Fitting an antibody to a charged patch on a stress responsive alpha/beta barrel protein

The chemical problem here is a surface that mixes aspartates and arginines with a few hydrophobic side chains, spread over helices, strands and loops. A binder has to cover the greasy parts while compensating the charged groups for the water they lose. The target is a stress responsive alpha/beta barrel protein from Actinomycetes, and the binder is an antibody Fv.

Target sequence: MISHLAVFRWHDDVDPADVERLCAALATLPAQIPELASYRFGPDLGLRAGNADFGVLAQLPDAAAVATYLDHPAHQDVVRTFTSVMVAQRATVQFVSG

Starting Fv: VH: QVQLVQSGAEVKKPGSSVKVSCKASGGTDNTAPVSWVRQAPGQGLEWMGWILILIDSTNYAQKFQGRVIITADESSNTAYMELNSLKSEDTAVYYCAKDIKRYLDNPNRSERIPAPIWGQGTMVTVSS VL: DIVLTQTPLSLPVSLGDQASISCRSSQSLLNRDGEYNLHWYLQKPGQSPKLLIYKASNRASGVPDRFSGSGSGTDFTLKISRVEAEDLGVYFCSQTNKGGRTTFGAGTKLELK

Modelled complex:
């Protein structure tokens, strides 16, 4: 099992309504991408200063499934529409998980 | 290079509305906002609001809330600003201005350059 | 709203002089990235504004190096090391706060003595 984690910092002009619309779009992906074993995402809770603004955690069975997810047209549409506008800084990592 | 071309000058009566267009050409960057700024004769610059076209997200200055409507047509790369219930104090040049998104040396980082591109301005005169 | 106070409102100069324009904000303009969202524009007579400096100290594309910006917190300065005729006009500072709301200073007119 591989976890793909993405962590975002927004531009200053992004507001909660933009984030809600992103969440609605992300929520449609599991039905469209059956390779997703688990899909979790949400805004940062603000528990620590210096935190990023948003996280996405996808779990997939292998590296081929990670490529399928990242290259999937539905995922790319979310990226083109939302994250290309909203994200100022991004960090991603893929690691073996349980 | 992106250029902003605005619609022509308008003369309006008090109580009416005006809708100014701002067409982008020379490439499209709908990932950064288009802002509207006005300047009354002999006065400074006054920000009215902006739109993020791709996500149809708008933000308005408090002074104009309820009177201004900013919209866009993505297919024609055109933003619009409509100002309702016009008064003589609304006589001004109305500008559109556009941010540019720039990726830094790290492809995971981007910034917006604030309004390096401005339209030519549209004079709106409100007189009885 | 964040208020930007520019001083002076009028700055008469001779060509070749150094010029200095101040912008003071009603609250800190520091963002989470350690940058200041304070920008400078020049408007020449009959023209649209042009961006000179963004985020306090970054020169926009095509802006000569005789222009420099500095400052932190609430106090910001635009300097012109050697004023040229093409530099005459009205200088505006601006800021964009979290949530994307922009305000402008009242302007400083740089003009010949």
């Amino acid at each position: 099992m591989i976890s793909h984690l993405a962590v975002f910092r927004w531009h200053d002009d992004v507001d909660p309504a933009d984030v809600e619309r992103l969440c609605a779009a992300l929520a449609t992906l599991p039905a469209q991408i059956p390779e997703l074993a688990s899909y979790r995402f949400g805004p940062d809770l603000g528990l620590r200063a210096g935190n990023a603004d948003f996280g996405v955690l996808a779990q997939l069975p292998d590296a081929a499934a990670v490529a399928t997810y990242l290259d999937h047209p539905a995922h790319q549409d979310v990226v083109r529409t939302f994250t290309s506008v909203m994200v100022a800084q991004r960090a991603t990592v893929q690691f073996v998980s349980g | 290079q992106v250029q902003l071309v605005q619609s022509g000058a308008e003369v309006k009566k008090p109580g009416s509305s005006v809708k100014v267009s701002c067409k982008a050409s020379g490439g499209t960057d709908n990932t950064a906002p288009v802002s509207w700024v006005r300047q009354a004769p002999g006065q400074g610059l006054e920000w009215m609001g902006w739109i993020l076209i791709l996500i149809d997200s708008t933000n308005y200055a408090q002074k104009f809330q309820g009177r201004v409507i900013i919209t866009a047509d993505e297919s024609s790369n055109t933003a619009y600003m409509e100002l309702n219930s016009l008064k003589s104090e609304d006589t001004a040049v109305y500008y559109c201005a556009k941010d540019i998104k720039r990726y830094l040396d790290n492809p995971n980082r981007s910034e917006r350059i604030p309004a390096p591109i401005w339209g030519q301005g549209t004079m709106v005169t409100v007189s009885s | 709203d964040i208020v930007l106070t520019q001083t002076p409102l009028s700055l008469p100069v001779s060509l070749g002089d150094q010029a200095s324009i101040s912008c003071r904000s009603s609250q800190s303009l520091l963002n989470r990235d350690g940058e200041y969202n304070l920008h400078w524009y020049l408007q020449k007579p009959g023209q649209s504004p042009k961006l000179l400096i963004y985020k306090a100290s970054n020169r926009a594309s095509g802006v000569p190096d005789r222009f420099s910006g500095s400052g932190s917190g609430t106090d910001f300065t635009l300097k012109i090391s050697r004023v040229e005729a093409e530099d005459l006009g009205v200088y505006f500072c601006s800021q964009t706060n979290k949530g994307g709301r922009t305000t402008f200073g009242a302007g400083t007119k740089l003009e010949l003595k």

All structures and effects described here come from computational prediction and assessment of the interface, not from measurement. Numbering runs sequentially along each chain. Binder residues are labelled heavy or light, and unlabelled residues belong to the target. Each candidate is built from and compared with the reference, the best design so far, which is initially the starting Fv.

1. Heavy R112→K / light G100→F is predicted to weaken binding greatly. In the reference, heavy R112 lies against H11, forms a salt bridge with D13 and hydrogen bonds to the V85 backbone. Lysine keeps the charge but may be unable to span those partners, and phenylalanine adds bulk where light G100 only grazes D12 and D13. The candidate has no reliable pose, so neither explanation can be checked.

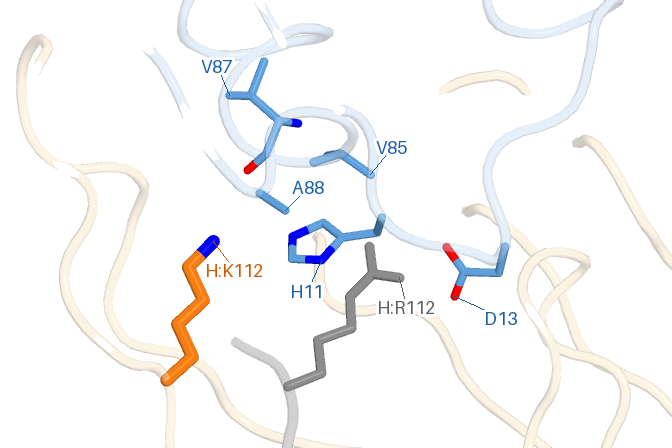
Heavy R112→K overlaid on the reference pose near H11, D13 and V85, with the old side chain gray, the new one orange and target residues blue. These views use one predicted model apiece and draw its polar contacts as dashes; a bond that most other predictions lack is treated as absent in the text.

2. With heavy R109→L / light D33→Y, computed binding goes down. Heavy R109 originally rests against Q89, while light D33 pairs with R9. Tyrosine cannot supply that negative charge, which is a plausible cost, but the new complex is too uncertain to show what either replacement does.

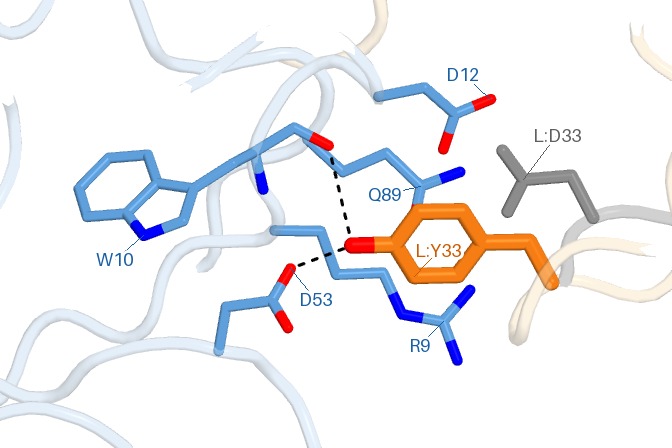
Light D33→Y with target R9, D12 and D53.

3. Computed binding drops sharply for heavy P33→E / heavy L54→Q. The proline sits at the edge of D13, and the leucine covers V85. Glutamate could repel the aspartate, and glutamine is a more polar partner for valine. Both are inferences from the old contacts, since no dependable pose emerges.

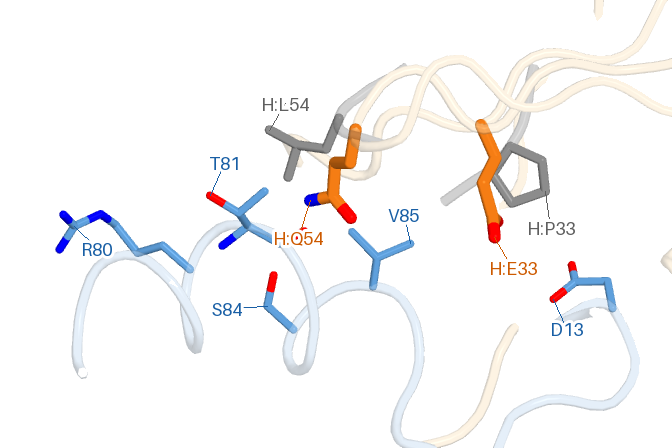
Heavy L54→Q / heavy P33→E overlaid on the reference pose near D13, T81 and V85.

4. Heavy L52→A / light R32→E is predicted to weaken binding severely. Alanine shortens a side chain that contacts V85. Light R32 lies against R9 despite their like charges and forms a salt bridge with D53, so reversing its charge could trade repulsion from R9 for repulsion from D53. The model cannot place this candidate with confidence.

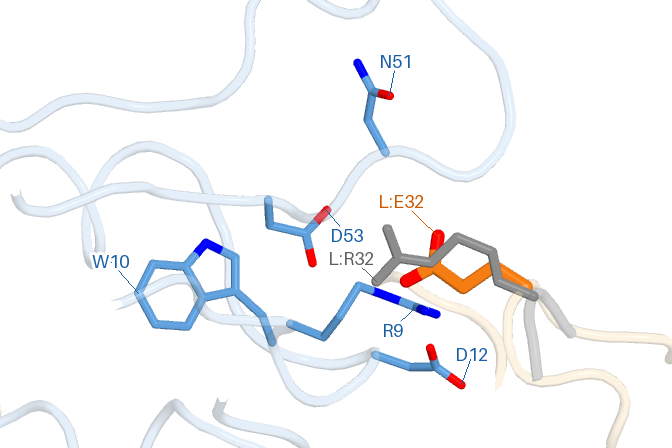
Light R32→E overlaid on the reference pose near R9, W10 and D53.

5. For heavy D56→P / heavy E111→R, computed binding falls a long way. The original residues only brush R21 and H11, respectively, so their contacts explain little, and the new pose is unresolved. Proline might distort CDR-H2, or the charge reversal might disturb CDR-H3.

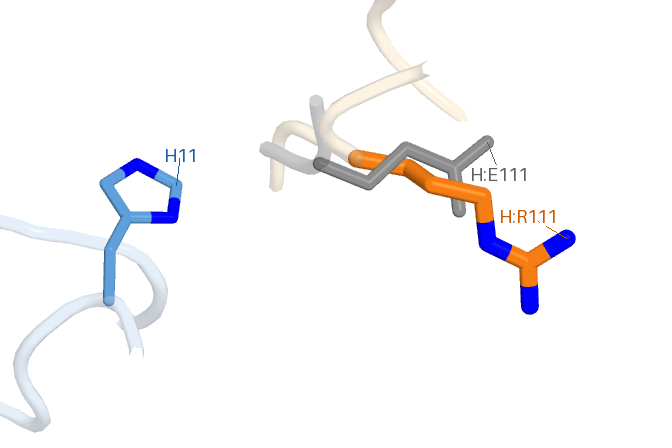
Heavy E111→R overlaid on the reference pose beside H11.

6. Heavy N30→W / light D33→H leaves predicted binding about the same. Tryptophan stays on the fringe of V85, as asparagine does. Histidine gives up the R9 salt bridge but sits against R9 and hydrogen bonds to both it and D53. Nearby, light N31 gains a hydrogen bond to D12 while light G99 loses one. These exchanges may roughly cancel, and the starting Fv remains the reference.

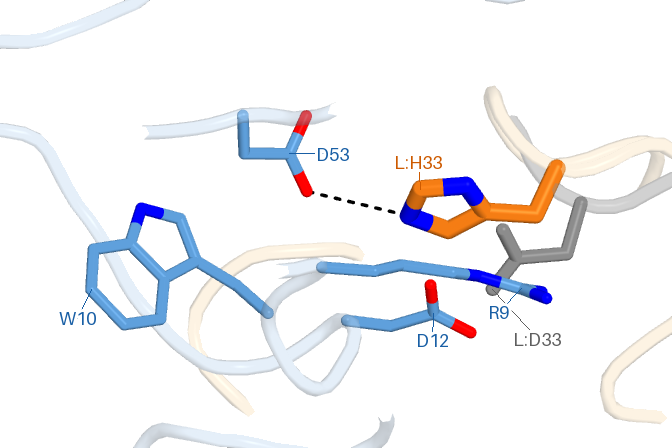
Light D33→H near R9 and D53, with the old binder overlaid on the new pose.

7. Light N31→S / light D33→K is predicted to weaken binding. Light N31 has only marginal contact with D12, whereas light D33 forms a salt bridge with R9. Putting a positive charge there could turn attraction into repulsion, although the candidate's pose is too doubtful to confirm it.

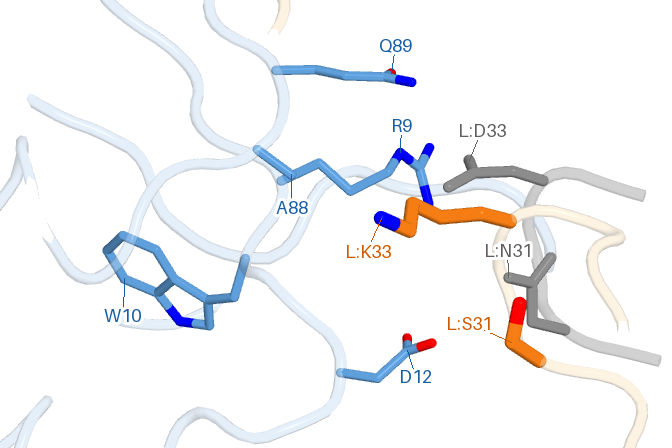
Light D33→K / light N31→S with target R9, W10 and D12.

8. Heavy L52→K / heavy N108→D is predicted to strengthen binding greatly. Like leucine, lysine touches V85, but it also forms salt bridges with D13 and D18 and hydrogen bonds to the D13 backbone. Its hydrocarbon stem and charged tip seem well matched to a valine beside aspartates. Heavy D108 keeps the packing and backbone hydrogen bond with R90, while a salt bridge replaces asparagine's other hydrogen bond. Either mutation or both could account for the gain. Both carry forward in the new reference.

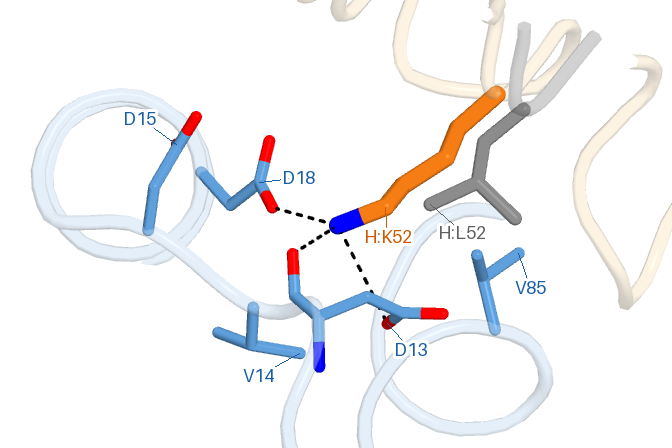
Heavy L52→K among D13, D18 and V85.

9. Computed binding goes down with heavy T31→L / heavy P33→I. Threonine rests on S84, but leucine finds no stable contact. Isoleucine reaches V85, while heavy K52 and heavy L54 both lose their hold on that valine. The new hydrophobic contact may simply displace more useful ones, and the reference stands.

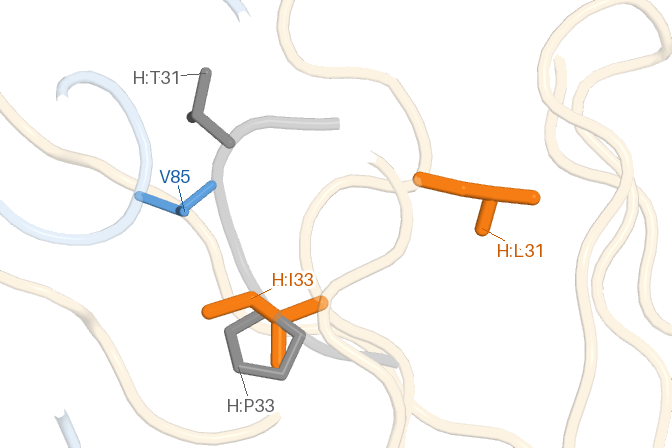
Heavy T31→L / heavy P33→I near V85, with the old binder overlaid on the new pose.

10. Heavy T31→D / light R32→K makes little difference to computed binding. Aspartate preserves the contact with S84. Lysine retains the D53 salt bridge, though it loses arginine's packing against R9 and hydrogen bond to the W10 backbone. New contacts between light N31 and D12 may compensate. Neither mutation is kept.

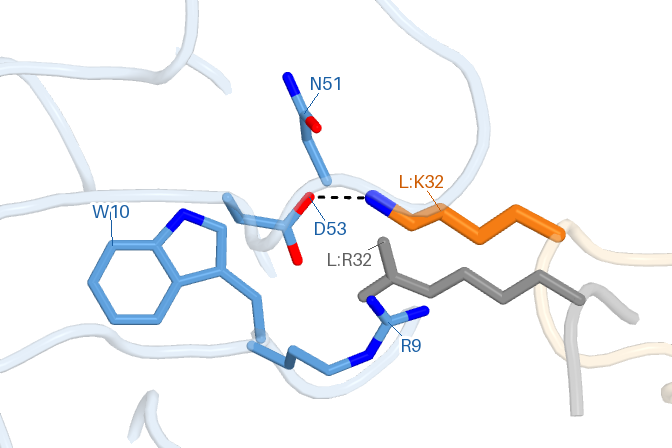
Light R32→K near R9, W10 and D53.

11. Heavy K101→A / heavy D108→E is predicted to weaken binding. Alanine loses lysine's hydrogen bond to the S84 backbone, and heavy S110 loses its bond to the V87 backbone. Glutamate makes the same kinds of contact with R90 as aspartate. That points toward the missing lysine, though the longer acid could also shift the loop.

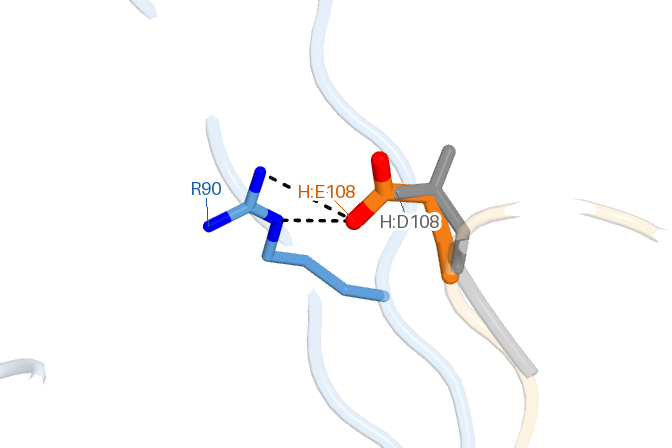
Heavy D108→E beside R90.

12. With heavy S57→R / heavy P116→A, computed binding goes up. Serine's hydrogen bond to D18 becomes a salt bridge, and the arginine also lies against D15, despite approaching the positive R21. Heavy I55 gains contact with M86, while heavy K52 gives up its D18 salt bridge. Heavy position 116 has no lasting target contact in either form, so arginine is the likelier contributor, but an effect on loop shape remains possible. This candidate becomes the reference, with both mutations.

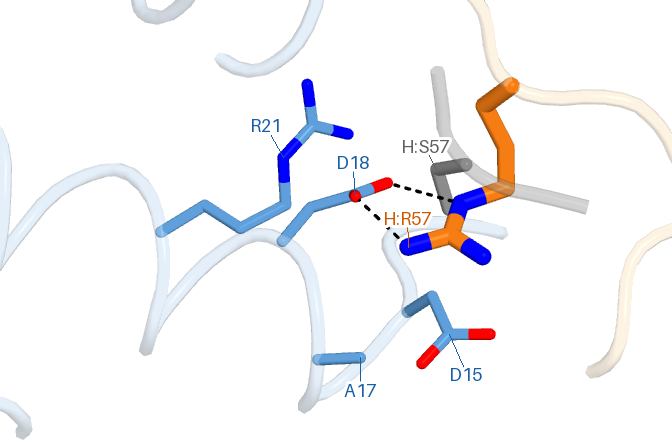
Heavy S57→R near D15, D18 and R21.

13. Light D33→Y / light N97→D is predicted to weaken binding. Tyrosine lies against R9 and D53 and hydrogen bonds to D53, but the R9 salt bridge is gone. Light R32 also loses its contacts with R9 and the W10 backbone. Since histidine is tolerated in candidate 6, the larger ring may matter as well as the lost charge. Light position 97 makes no steady target contact before or after, though it could act indirectly.

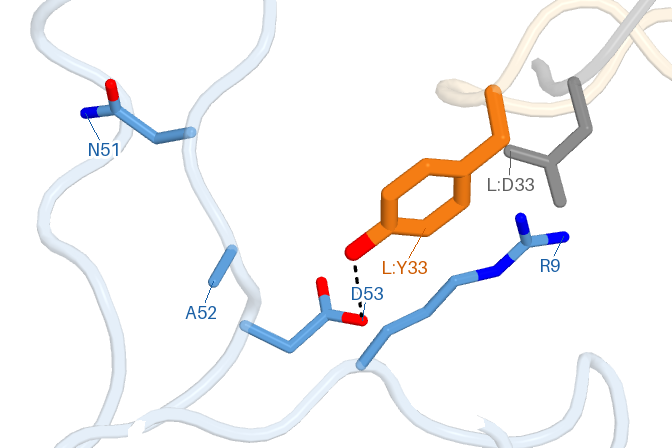
Light D33→Y with target R9, N51 and D53.

14. Computed binding falls steeply for heavy L54→H / heavy R57→H. Heavy H54 keeps contact with V85 and exchanges R80 for T81, hydrogen bonding to its backbone. Heavy H57 hydrogen bonds to D15 and touches R21, but lacks the D18 salt bridge. Heavy K52 regains D18 while losing V85, and heavy I55 leaves D18. Mostly neutral histidines appear to be poor substitutes here, although their separate costs are unknown.

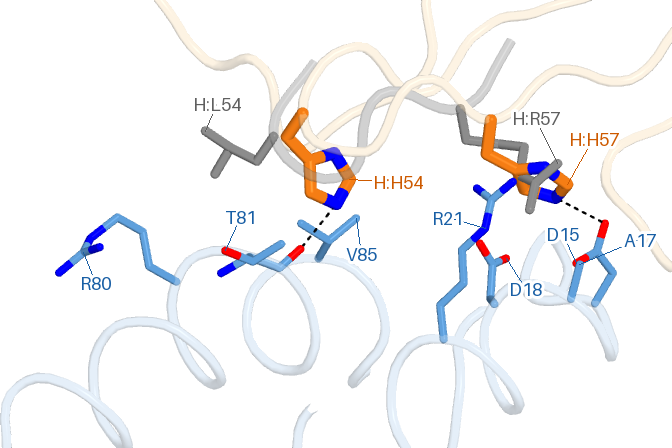
Heavy R57→H / heavy L54→H near D15, D18, R21, T81 and V85.

15. Heavy I55→A / light N97→D is predicted to weaken binding. Alanine keeps the backbone hydrogen bond to R21 and touches V85, but loses isoleucine's packing against D18, F82 and M86. Heavy K52 also loses its bond to the D13 backbone. Reduced hydrophobic coverage is the natural inference, though light N97→D, again without a stable contact, also appears in candidate 13 and could contribute to both declines.

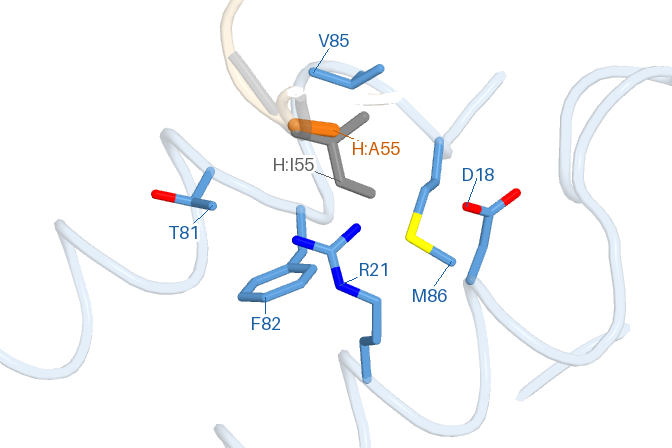
Heavy I55→A near D18, R21, F82, V85 and M86.

The best design overall is candidate 12, carrying heavy L52→K / heavy S57→R / heavy N108→D / heavy P116→A with an unchanged light chain. Its interface is modelled with confidence, and its predicted binding is far stronger than that of the starting Fv.

Final Fv: VH: QVQLVQSGAEVKKPGSSVKVSCKASGGTDNTAPVSWVRQAPGQGLEWMGWIKILIDRTNYAQKFQGRVIITADESSNTAYMELNSLKSEDTAVYYCAKDIKRYLDNPDRSERIPAAIWGQGTMVTVSS VL: DIVLTQTPLSLPVSLGDQASISCRSSQSLLNRDGEYNLHWYLQKPGQSPKLLIYKASNRASGVPDRFSGSGSGTDFTLKISRVEAEDLGVYFCSQTNKGGRTTFGAGTKLELK

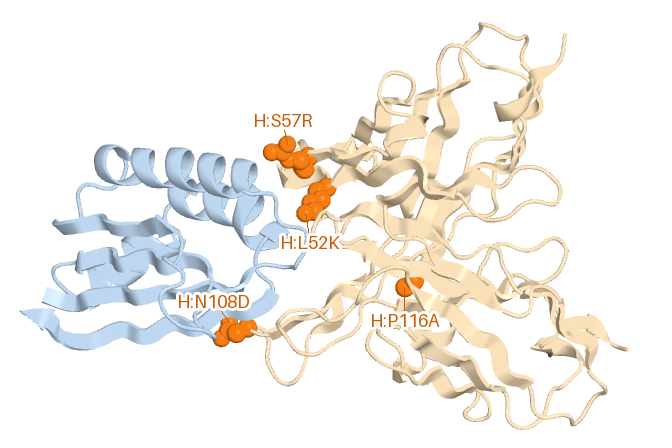
The final complex, with the target pale blue, the binder pale orange and side chains that differ from the start as orange spheres.

So what does this target want? The predictions favor long, positive side chains facing its aspartates: heavy K52 and heavy R112 at D13, heavy R57 at D18, and light R32 at D53, where lysine also seems tolerated. They favor acids facing its arginines, with heavy D108 at R90 and light D33 at R9, although histidine may serve at the latter. Framework residue heavy E74 also pairs with R80 in the final model.

Around F82, V85 and M86, the predictions favor the aliphatic coverage of heavy L54 and heavy I55, with a compact residue at heavy 31 against S84. They also favor keeping hydrogen bonds to the target backbone, from heavy K101 to S84, heavy R112 to V85, heavy S110 to A88 and heavy D108 to R90.

The changes they disfavor include reversing paired charges, shrinking heavy I55 or heavy K101, making heavy L54 polar, and adding bulk that may displace established contacts. Every candidate changes two residues at once, so these preferences for individual positions remain inferences.